# Mutating a helical minibinder against RuvC

The starting design was a 66-residue minibinder that laid two helices against the crossover junction endodeoxyribonuclease RuvC from Hippea. All structures and outcomes described here came from prediction, and none was measured.

Target sequence: MLILGVDPGSSITACGFIDPTTKKTDFDFIKFKQKTSQEEKIFGVFEFLDNAIKNFKPNEVVVESPFYSVNIKSAMVLSEIKAAVIIAAKQNNLKVFQYTPRQIKQAICGYGAADKNQVRFVLEKTLNINLKDEPLDVSDALAVALTHIYTKGL

Starting design: MSEEDLQAFLDAYRQFQRARRRALEDDDDDDETYRIFRKARAIFLRLLKELIKKEEEEEKKKKLKQ

The binder's first helix ran from the target's Phe121, Lys125 and Thr126 toward its Ala107, Tyr150 and Thr151. The second helix covered the target's Cys109 to Tyr111 and returned to Phe121, with a salt bridge from binder Glu55 to target Lys125. Throughout, residues numbered above 100 belong to the target and the rest to the binder.

## The contact faces of both helices

Round 1 put lysine in place of Leu10, aspartate in place of Tyr13, asparagine in place of Gln17 and histidine in place of Leu51. Predicted affinity was far lower, and no reliable pose emerged. The leucines had rested on target Thr126 and Phe121, while Tyr13 and Gln17 had hydrogen-bonded to the backbone of Ile108 and Ala107. Adding charge to a largely nonpolar face may have been costly.

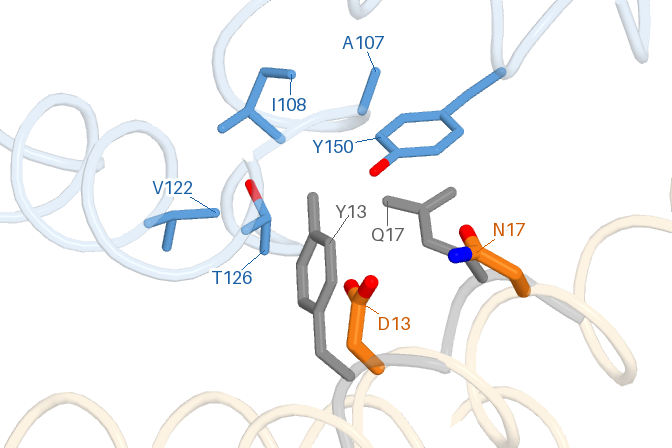
Aspartate in place of Tyr13 and asparagine in place of Gln17, laid onto the earlier pose by target Ala107, Ile108 and Tyr150, with old side chains gray, new ones orange and target residues blue. The close-ups each come from a single predicted structure, whose polar contacts are dashed; some don't hold up in repeat predictions, and the text doesn't count them.

Round 2 tried phenylalanine in place of Met1, tyrosine in place of both Arg20 and Arg41, and glutamate in place of Lys49. It ranked far worse and could not be placed with confidence. Met1 had lain against target Phe121 and Lys125, and Lys49 had no steady partner. The arginines had donated hydrogen bonds to Thr151 and the Gly110 backbone, which stiffer rings perhaps could not reproduce.

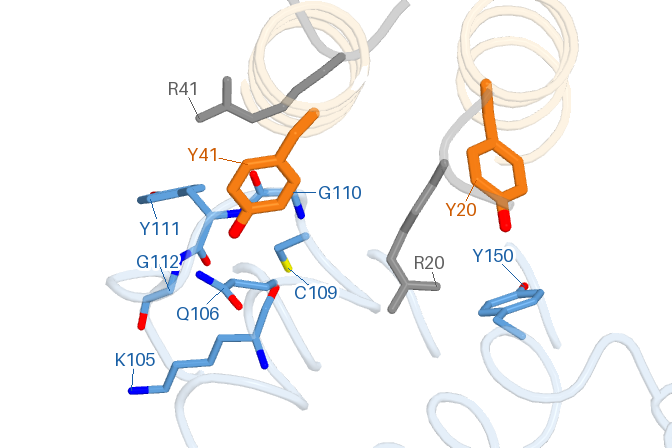
Tyrosine in place of Arg20 and Arg41, overlaid on the earlier pose near target Gln106, Gly110 and Tyr150.

Round 3 introduced leucine in place of Phe9, isoleucine in place of Arg21, tyrosine in place of Phe44 and phenylalanine in place of Leu45. The predicted effect was strongly negative. Phe9 had covered target Phe121 and Lys125, Arg21 had met Gly153, and Phe44 and Leu45 had lined Cys109, Val122 and Tyr111. Without a trustworthy pose, the cause stayed unresolved.

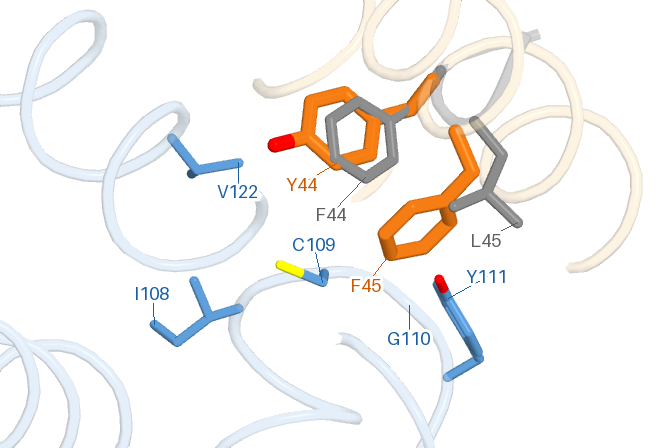
Tyrosine in place of Phe44 and phenylalanine in place of Leu45, set on the earlier pose beside target Cys109, Tyr111 and Val122.

## Around target Thr126 and Lys125

Round 4 put histidine in place of Tyr13, and predicted affinity was higher. The smaller ring kept contact with target Thr126 and Tyr150 but gave up Val122 and Ile108, including the backbone hydrogen bond. Elsewhere, Phe9 reached Val122, Leu48 reached Cys109, and Arg41 lost its hydrogen bond to Gly110. A smaller residue may have let the neighbouring nonpolar side chains settle closer. This became the best design so far.

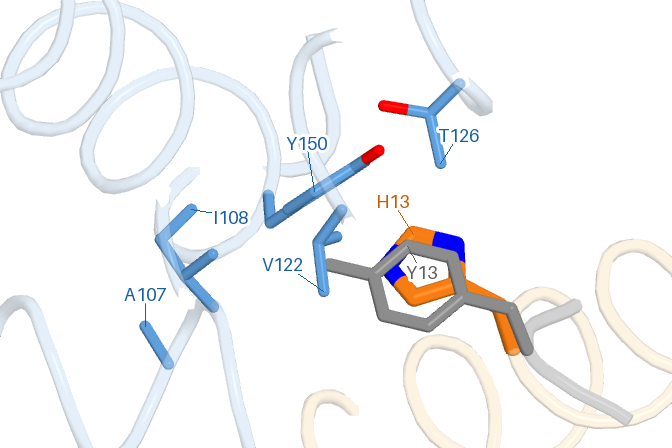
Histidine in place of Tyr13, among target Ile108, Val122, Thr126 and Tyr150.

In round 5, methionine in place of Glu55 ranked far worse than the His13 design. Methionine still lay against target Phe121 but could not form the salt bridge with Lys125. As the only mutation, it suggested that charge pairing mattered at this end of the second helix.

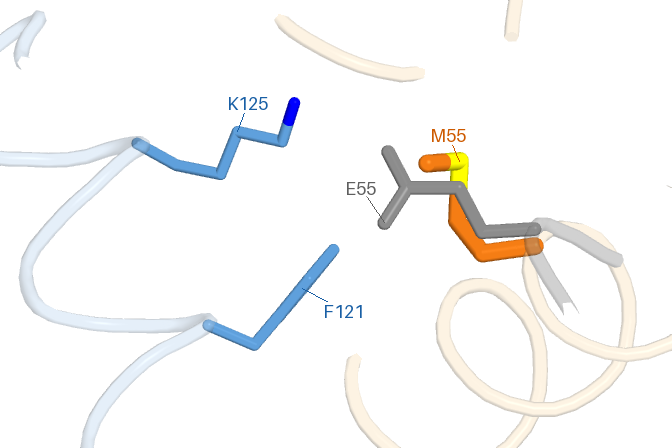
Methionine in place of Glu55, beside target Phe121 and Lys125.

Round 6 combined phenylalanine in place of His13, methionine in place of Leu45, glycine in place of Leu51 and tryptophan in place of Glu55. Predicted affinity was much lower, with no dependable pose. The Lys125 salt bridge was again impossible, and glycine, which tends to loosen helices, removed a side chain from target Phe121. Either could have contributed.

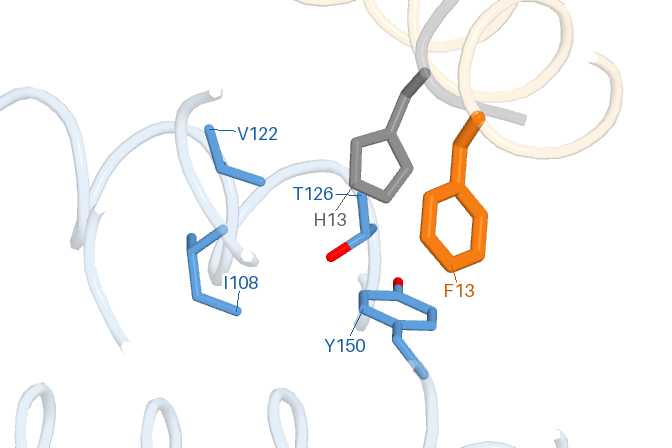
Phenylalanine in place of His13, superimposed on the earlier pose near target Ile108, Thr126 and Tyr150.

## Target Phe121 and the margins of the site

Round 7 brought glutamate in place of Arg14, leucine in place of Arg21, glycine in place of Asp29 and valine in place of Ile52. It ranked better, and all four were carried into the best design so far. Leu21 still met target Gly153, and Val52 still met Gln118 and Phe121. Position 14 in the first helix and position 29 in the loop had no lasting target contact before or after. The contacts did not explain the gain.

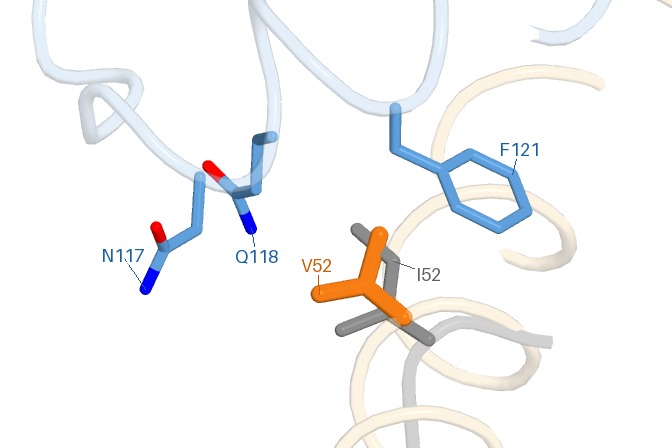
Valine in place of Ile52, next to target Asn117, Gln118 and Phe121.

Round 8 placed methionine in place of Phe44, alanine in place of Leu48, isoleucine in place of Val52 and aspartate in place of Glu56. The predicted effect was large and negative. Leu48 had spanned target Cys109, Phe121 and Val122, whereas alanine only grazed Phe121. Met44 scarcely reached Cys109, Ile52 lacked the Gln118 contact, and Met1 came away from the target. Thinning the nonpolar centre of the second helix was a plausible cause.

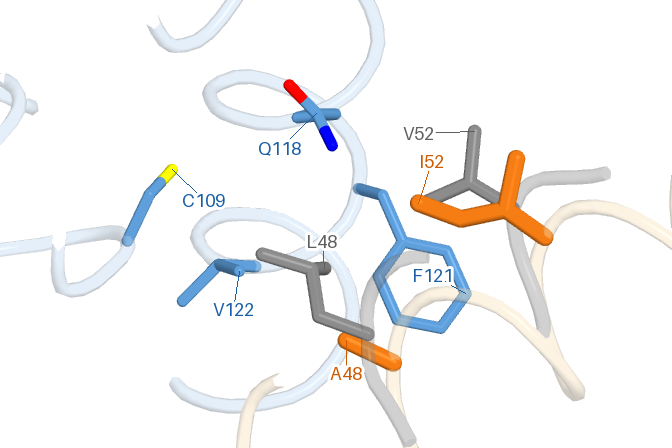
Alanine in place of Leu48 and isoleucine in place of Val52, with target Cys109, Gln118, Phe121 and Val122.

Round 9 tested phenylalanine in place of Leu51, arginine in place of Glu55, serine in place of Glu56 and aspartate in place of Glu59. Predicted affinity was about the same, and none was kept. Phe51 stayed on target Phe121, while positions 56 and 59 lost only faint contacts. Arg55 sat near the like charges of Arg120 and Lys125 but formed a salt bridge with Glu124, so one charge pair may have stood in for another.

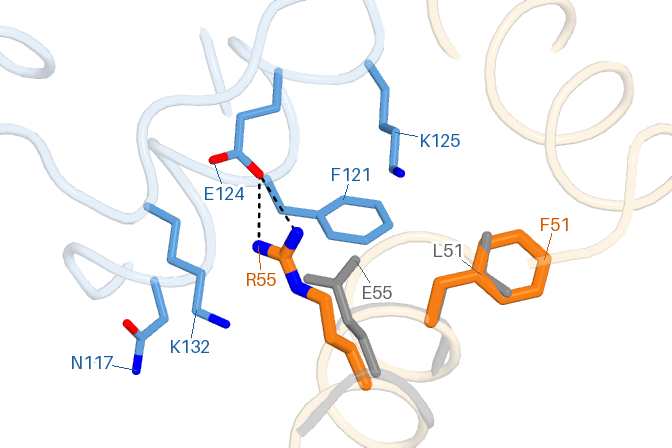
Arginine in place of Glu55 and phenylalanine in place of Leu51, near target Phe121, Glu124 and Lys125.

With leucine in place of Phe9, methionine in place of Leu21, tyrosine in place of Leu24 and serine in place of Glu56, round 10 ranked far worse. Leu9 held target Phe121 and Lys125 but fell short of Val122. Further along the helix, Met21 only brushed Tyr150 and Gly153, Tyr24 left Thr151, and Arg20 lost its hydrogen bond there. His13 gained a bond to the Ile108 backbone, apparently too little to compensate.

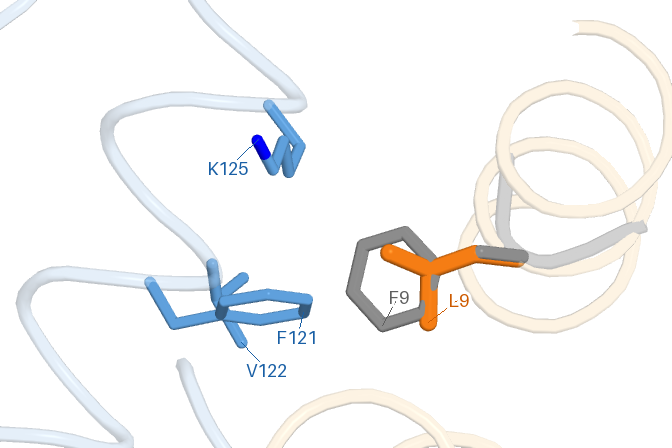
Leucine in place of Phe9, with target Phe121, Val122 and Lys125.

Round 11 put arginine in place of Glu25, with an essentially neutral predicted effect. Glutamate had made no steady contact, whereas arginine hydrogen-bonded to the backbone of target Lys152. At this margin, competition from water may have left the bond worth little. Glu25 stayed.

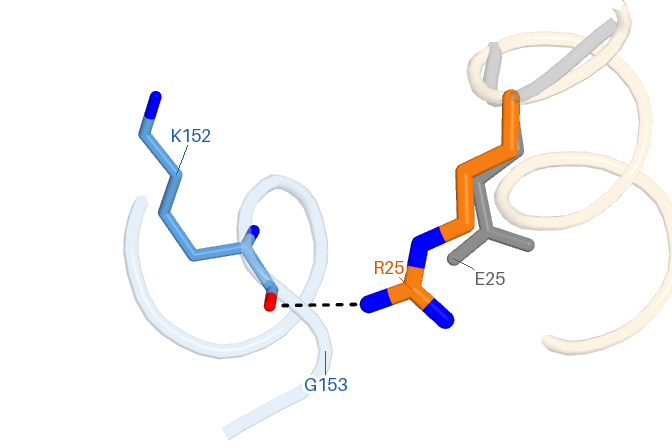
Arginine in place of Glu25, by target Lys152 and Gly153.

Round 12 used histidine in place of Phe9, leucine in place of Phe44, arginine in place of Leu51 and leucine in place of Glu55. Predicted affinity was far lower, and the pose was uncertain. Phe44 had rested on target Cys109 and the other three on Phe121. Making positions 9 and 51 polar while removing the charge at 55 probably mismatched that patch.

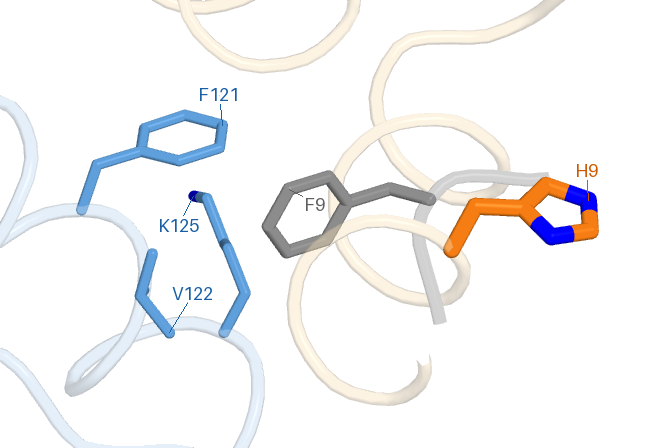
Histidine in place of Phe9, laid onto the earlier pose beside target Phe121, Val122 and Lys125.

Leucine in place of Glu56, in round 13, ranked about level with the best design so far. Leucine settled against target Asn117, which glutamate had only skimmed, and Val52 reached it too. Extra packing at this polar edge seemed to add little, and the mutation was dropped.

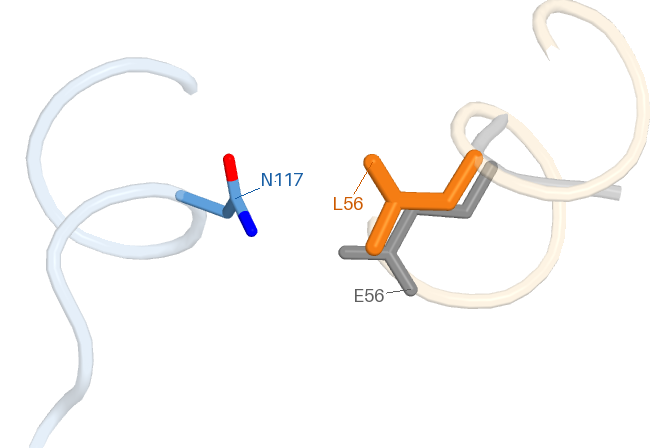
Leucine in place of Glu56, beside target Asn117.

## Target Ala107 to Tyr111 and the neighbouring helices

Round 14 introduced asparagine in place of both Phe9 and Phe16, phenylalanine in place of His13 and valine in place of Arg20. The predicted effect was strongly negative, leaving no credible pose. The rings that had covered target Phe121 and Gly110 were gone, and valine could not supply the hydrogen bond to Thr151. Phe13 had again appeared only alongside other mutations, so its own effect remained unknown.

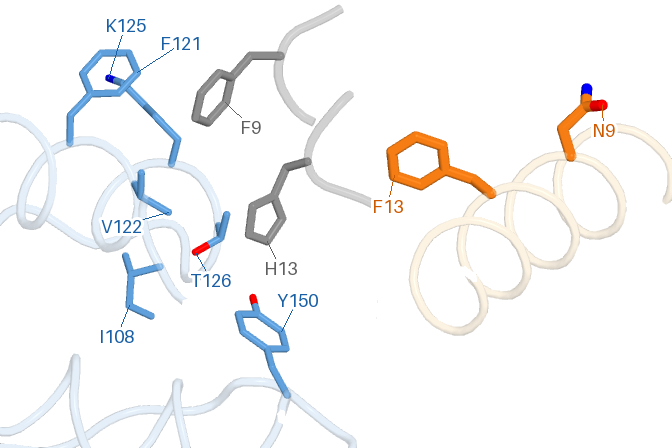
Phenylalanine in place of His13 and asparagine in place of Phe9, overlaid on the earlier pose with target Phe121, Val122, Thr126 and Tyr150.

Round 15 carried aspartate in place of Met1, tryptophan in place of Gln17, serine in place of Arg20 and methionine in place of Phe44. It ranked much worse, and its placement was unreliable. Gln17 and Arg20 had hydrogen-bonded to the target's Ala107 backbone and Thr151. A bulky ring and a short serine may have been poor substitutes for these long polar side chains.

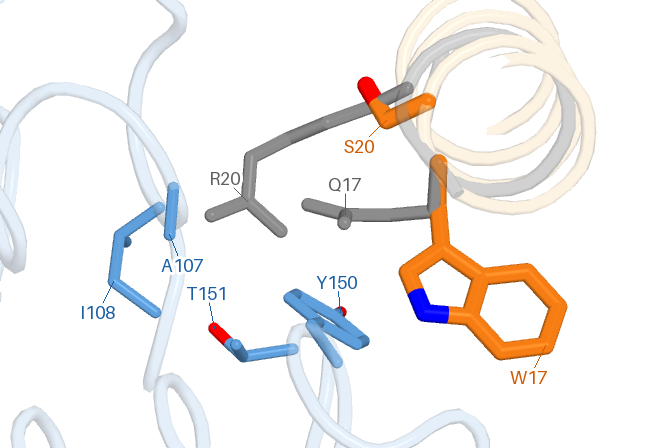
Tryptophan in place of Gln17 and serine in place of Arg20, near target Ala107, Tyr150 and Thr151.

Round 16 joined aspartate in place of Met1, valine in place of Phe9, alanine in place of Arg20 and isoleucine in place of Val52. Predicted affinity was far lower, again without a convincing pose. Earlier designs had docked with Ile52, so suspicion fell more on the reduced cover over target Phe121 and Lys125 and the missing partner for Thr151.

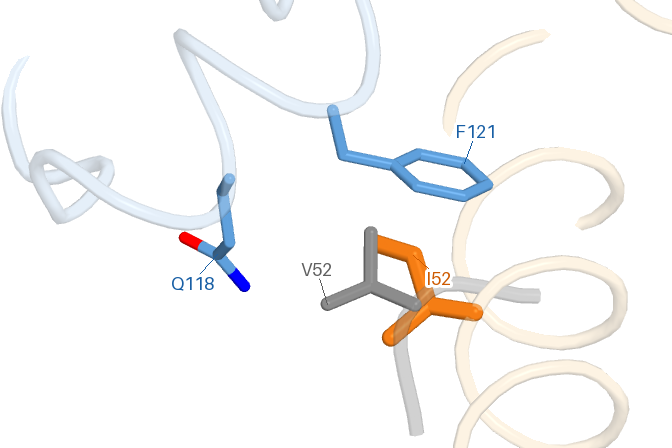
Isoleucine in place of Val52, with target Gln118 and Phe121.

In round 17, methionine in place of Leu45 left predicted affinity roughly unchanged. It kept leucine's contact with target Tyr111 and added Gly110, suggesting that this loop accepted either aliphatic side chain. Leu45 was retained.

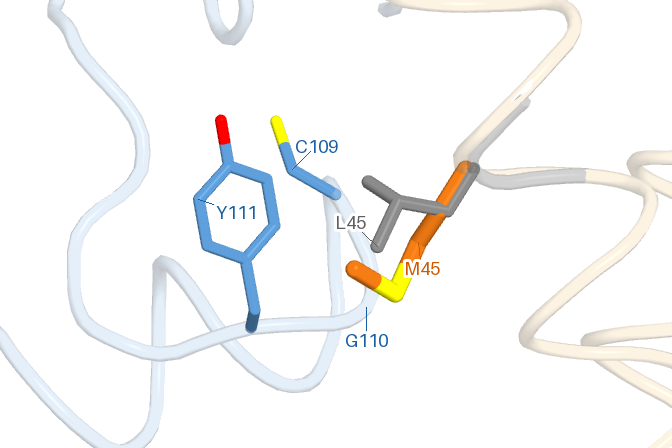
Methionine in place of Leu45, along target Cys109, Gly110 and Tyr111.

Round 18 tried methionine in place of Phe9, phenylalanine in place of Leu10, threonine in place of Leu21 and lysine in place of Leu24. It ranked far worse. The binder shifted: Phe10 took over target Phe121, Val122 and Lys125 from position 9, Thr21 moved onto Tyr150 and Thr151, and Met1, Met9 and Lys24 lost their hold. New backbone hydrogen bonds from Gln7 to Lys125 and His13 to Ile108 apparently did not offset the rearrangement.

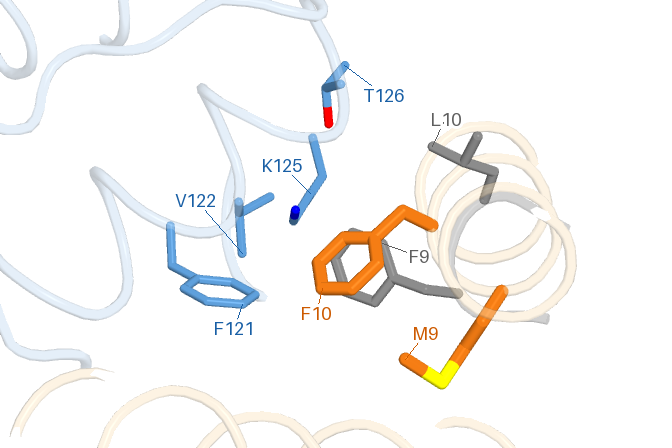
Phenylalanine in place of Leu10 and methionine in place of Phe9, by target Phe121, Val122, Lys125 and Thr126.

Round 19 put tyrosine in place of both Phe16 and Glu55, phenylalanine in place of Leu24 and aspartate in place of Lys49. The predicted effect was sharply negative. Tyr16 stayed on target Gly110 and added a hydrogen bond to the Gln106 backbone. However, Phe24 left Thr151, Asp49 lost lysine's contact with Tyr111, and Tyr55 held neither Phe121 nor Lys125. The missing salt bridge was a likely contributor, as in round 5.

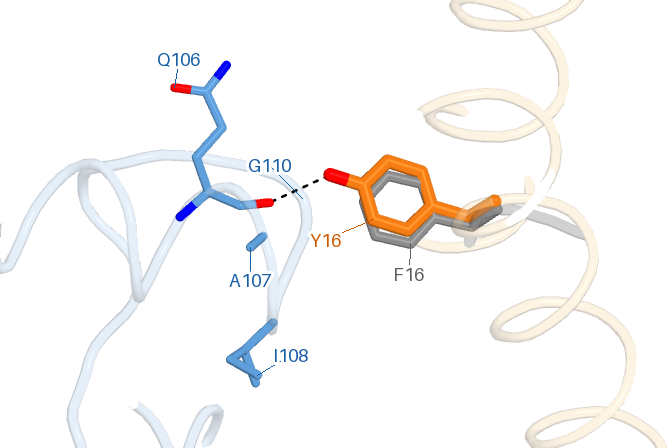
Tyrosine in place of Phe16, near target Gln106, Ala107 and Gly110.

## The interface as a whole

The best design overall came from round 7 and ranked far better than the start, with a confidently predicted interface. It carried His13 from round 4 together with Glu14, Leu21, Gly29 and Val52.

Final design: MSEEDLQAFLDAHEQFQRARLRALEDDDGDDETYRIFRKARAIFLRLLKELVKKEEEEEKKKKLKQ

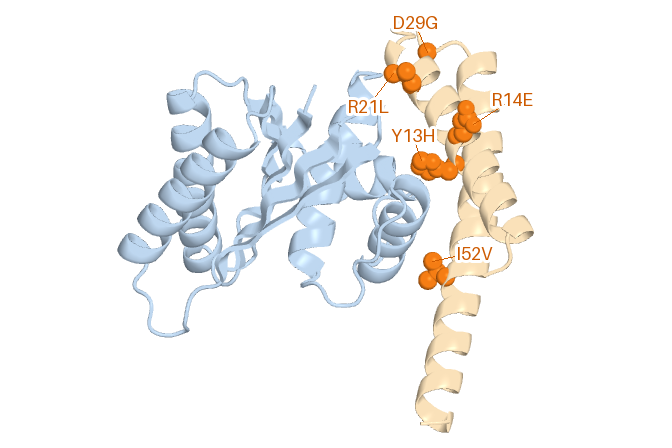
The whole final complex, with the target pale blue, the binder pale orange and side chains that differ from the start as orange spheres.

The predictions favored nonpolar cover over target Phe121, Val122 and Cys109, supplied by binder Met1, Phe9, Phe44, Leu48, Leu51 and Val52. They preferred histidine to tyrosine at position 13, the only gain traced to a single mutation. At position 55 they favored a side chain able to form a salt bridge: glutamate with target Lys125, or possibly arginine with Glu124. The best design also kept Phe16 on target Gly110, long hydrogen-bond donors at 17 and 20, and Leu24 on Thr151, although these positions, like the nonpolar cover, were changed only in groups. Position 45 accepted leucine or methionine.

The predictions argued against an uncharged residue at 55 and, less specifically, against combinations that stripped bulk from positions 9, 44 and 48, made the nonpolar face polar or replaced Arg20. Added contacts at the margins, with target Asn117 or Lys152, brought no clear gain in predicted affinity.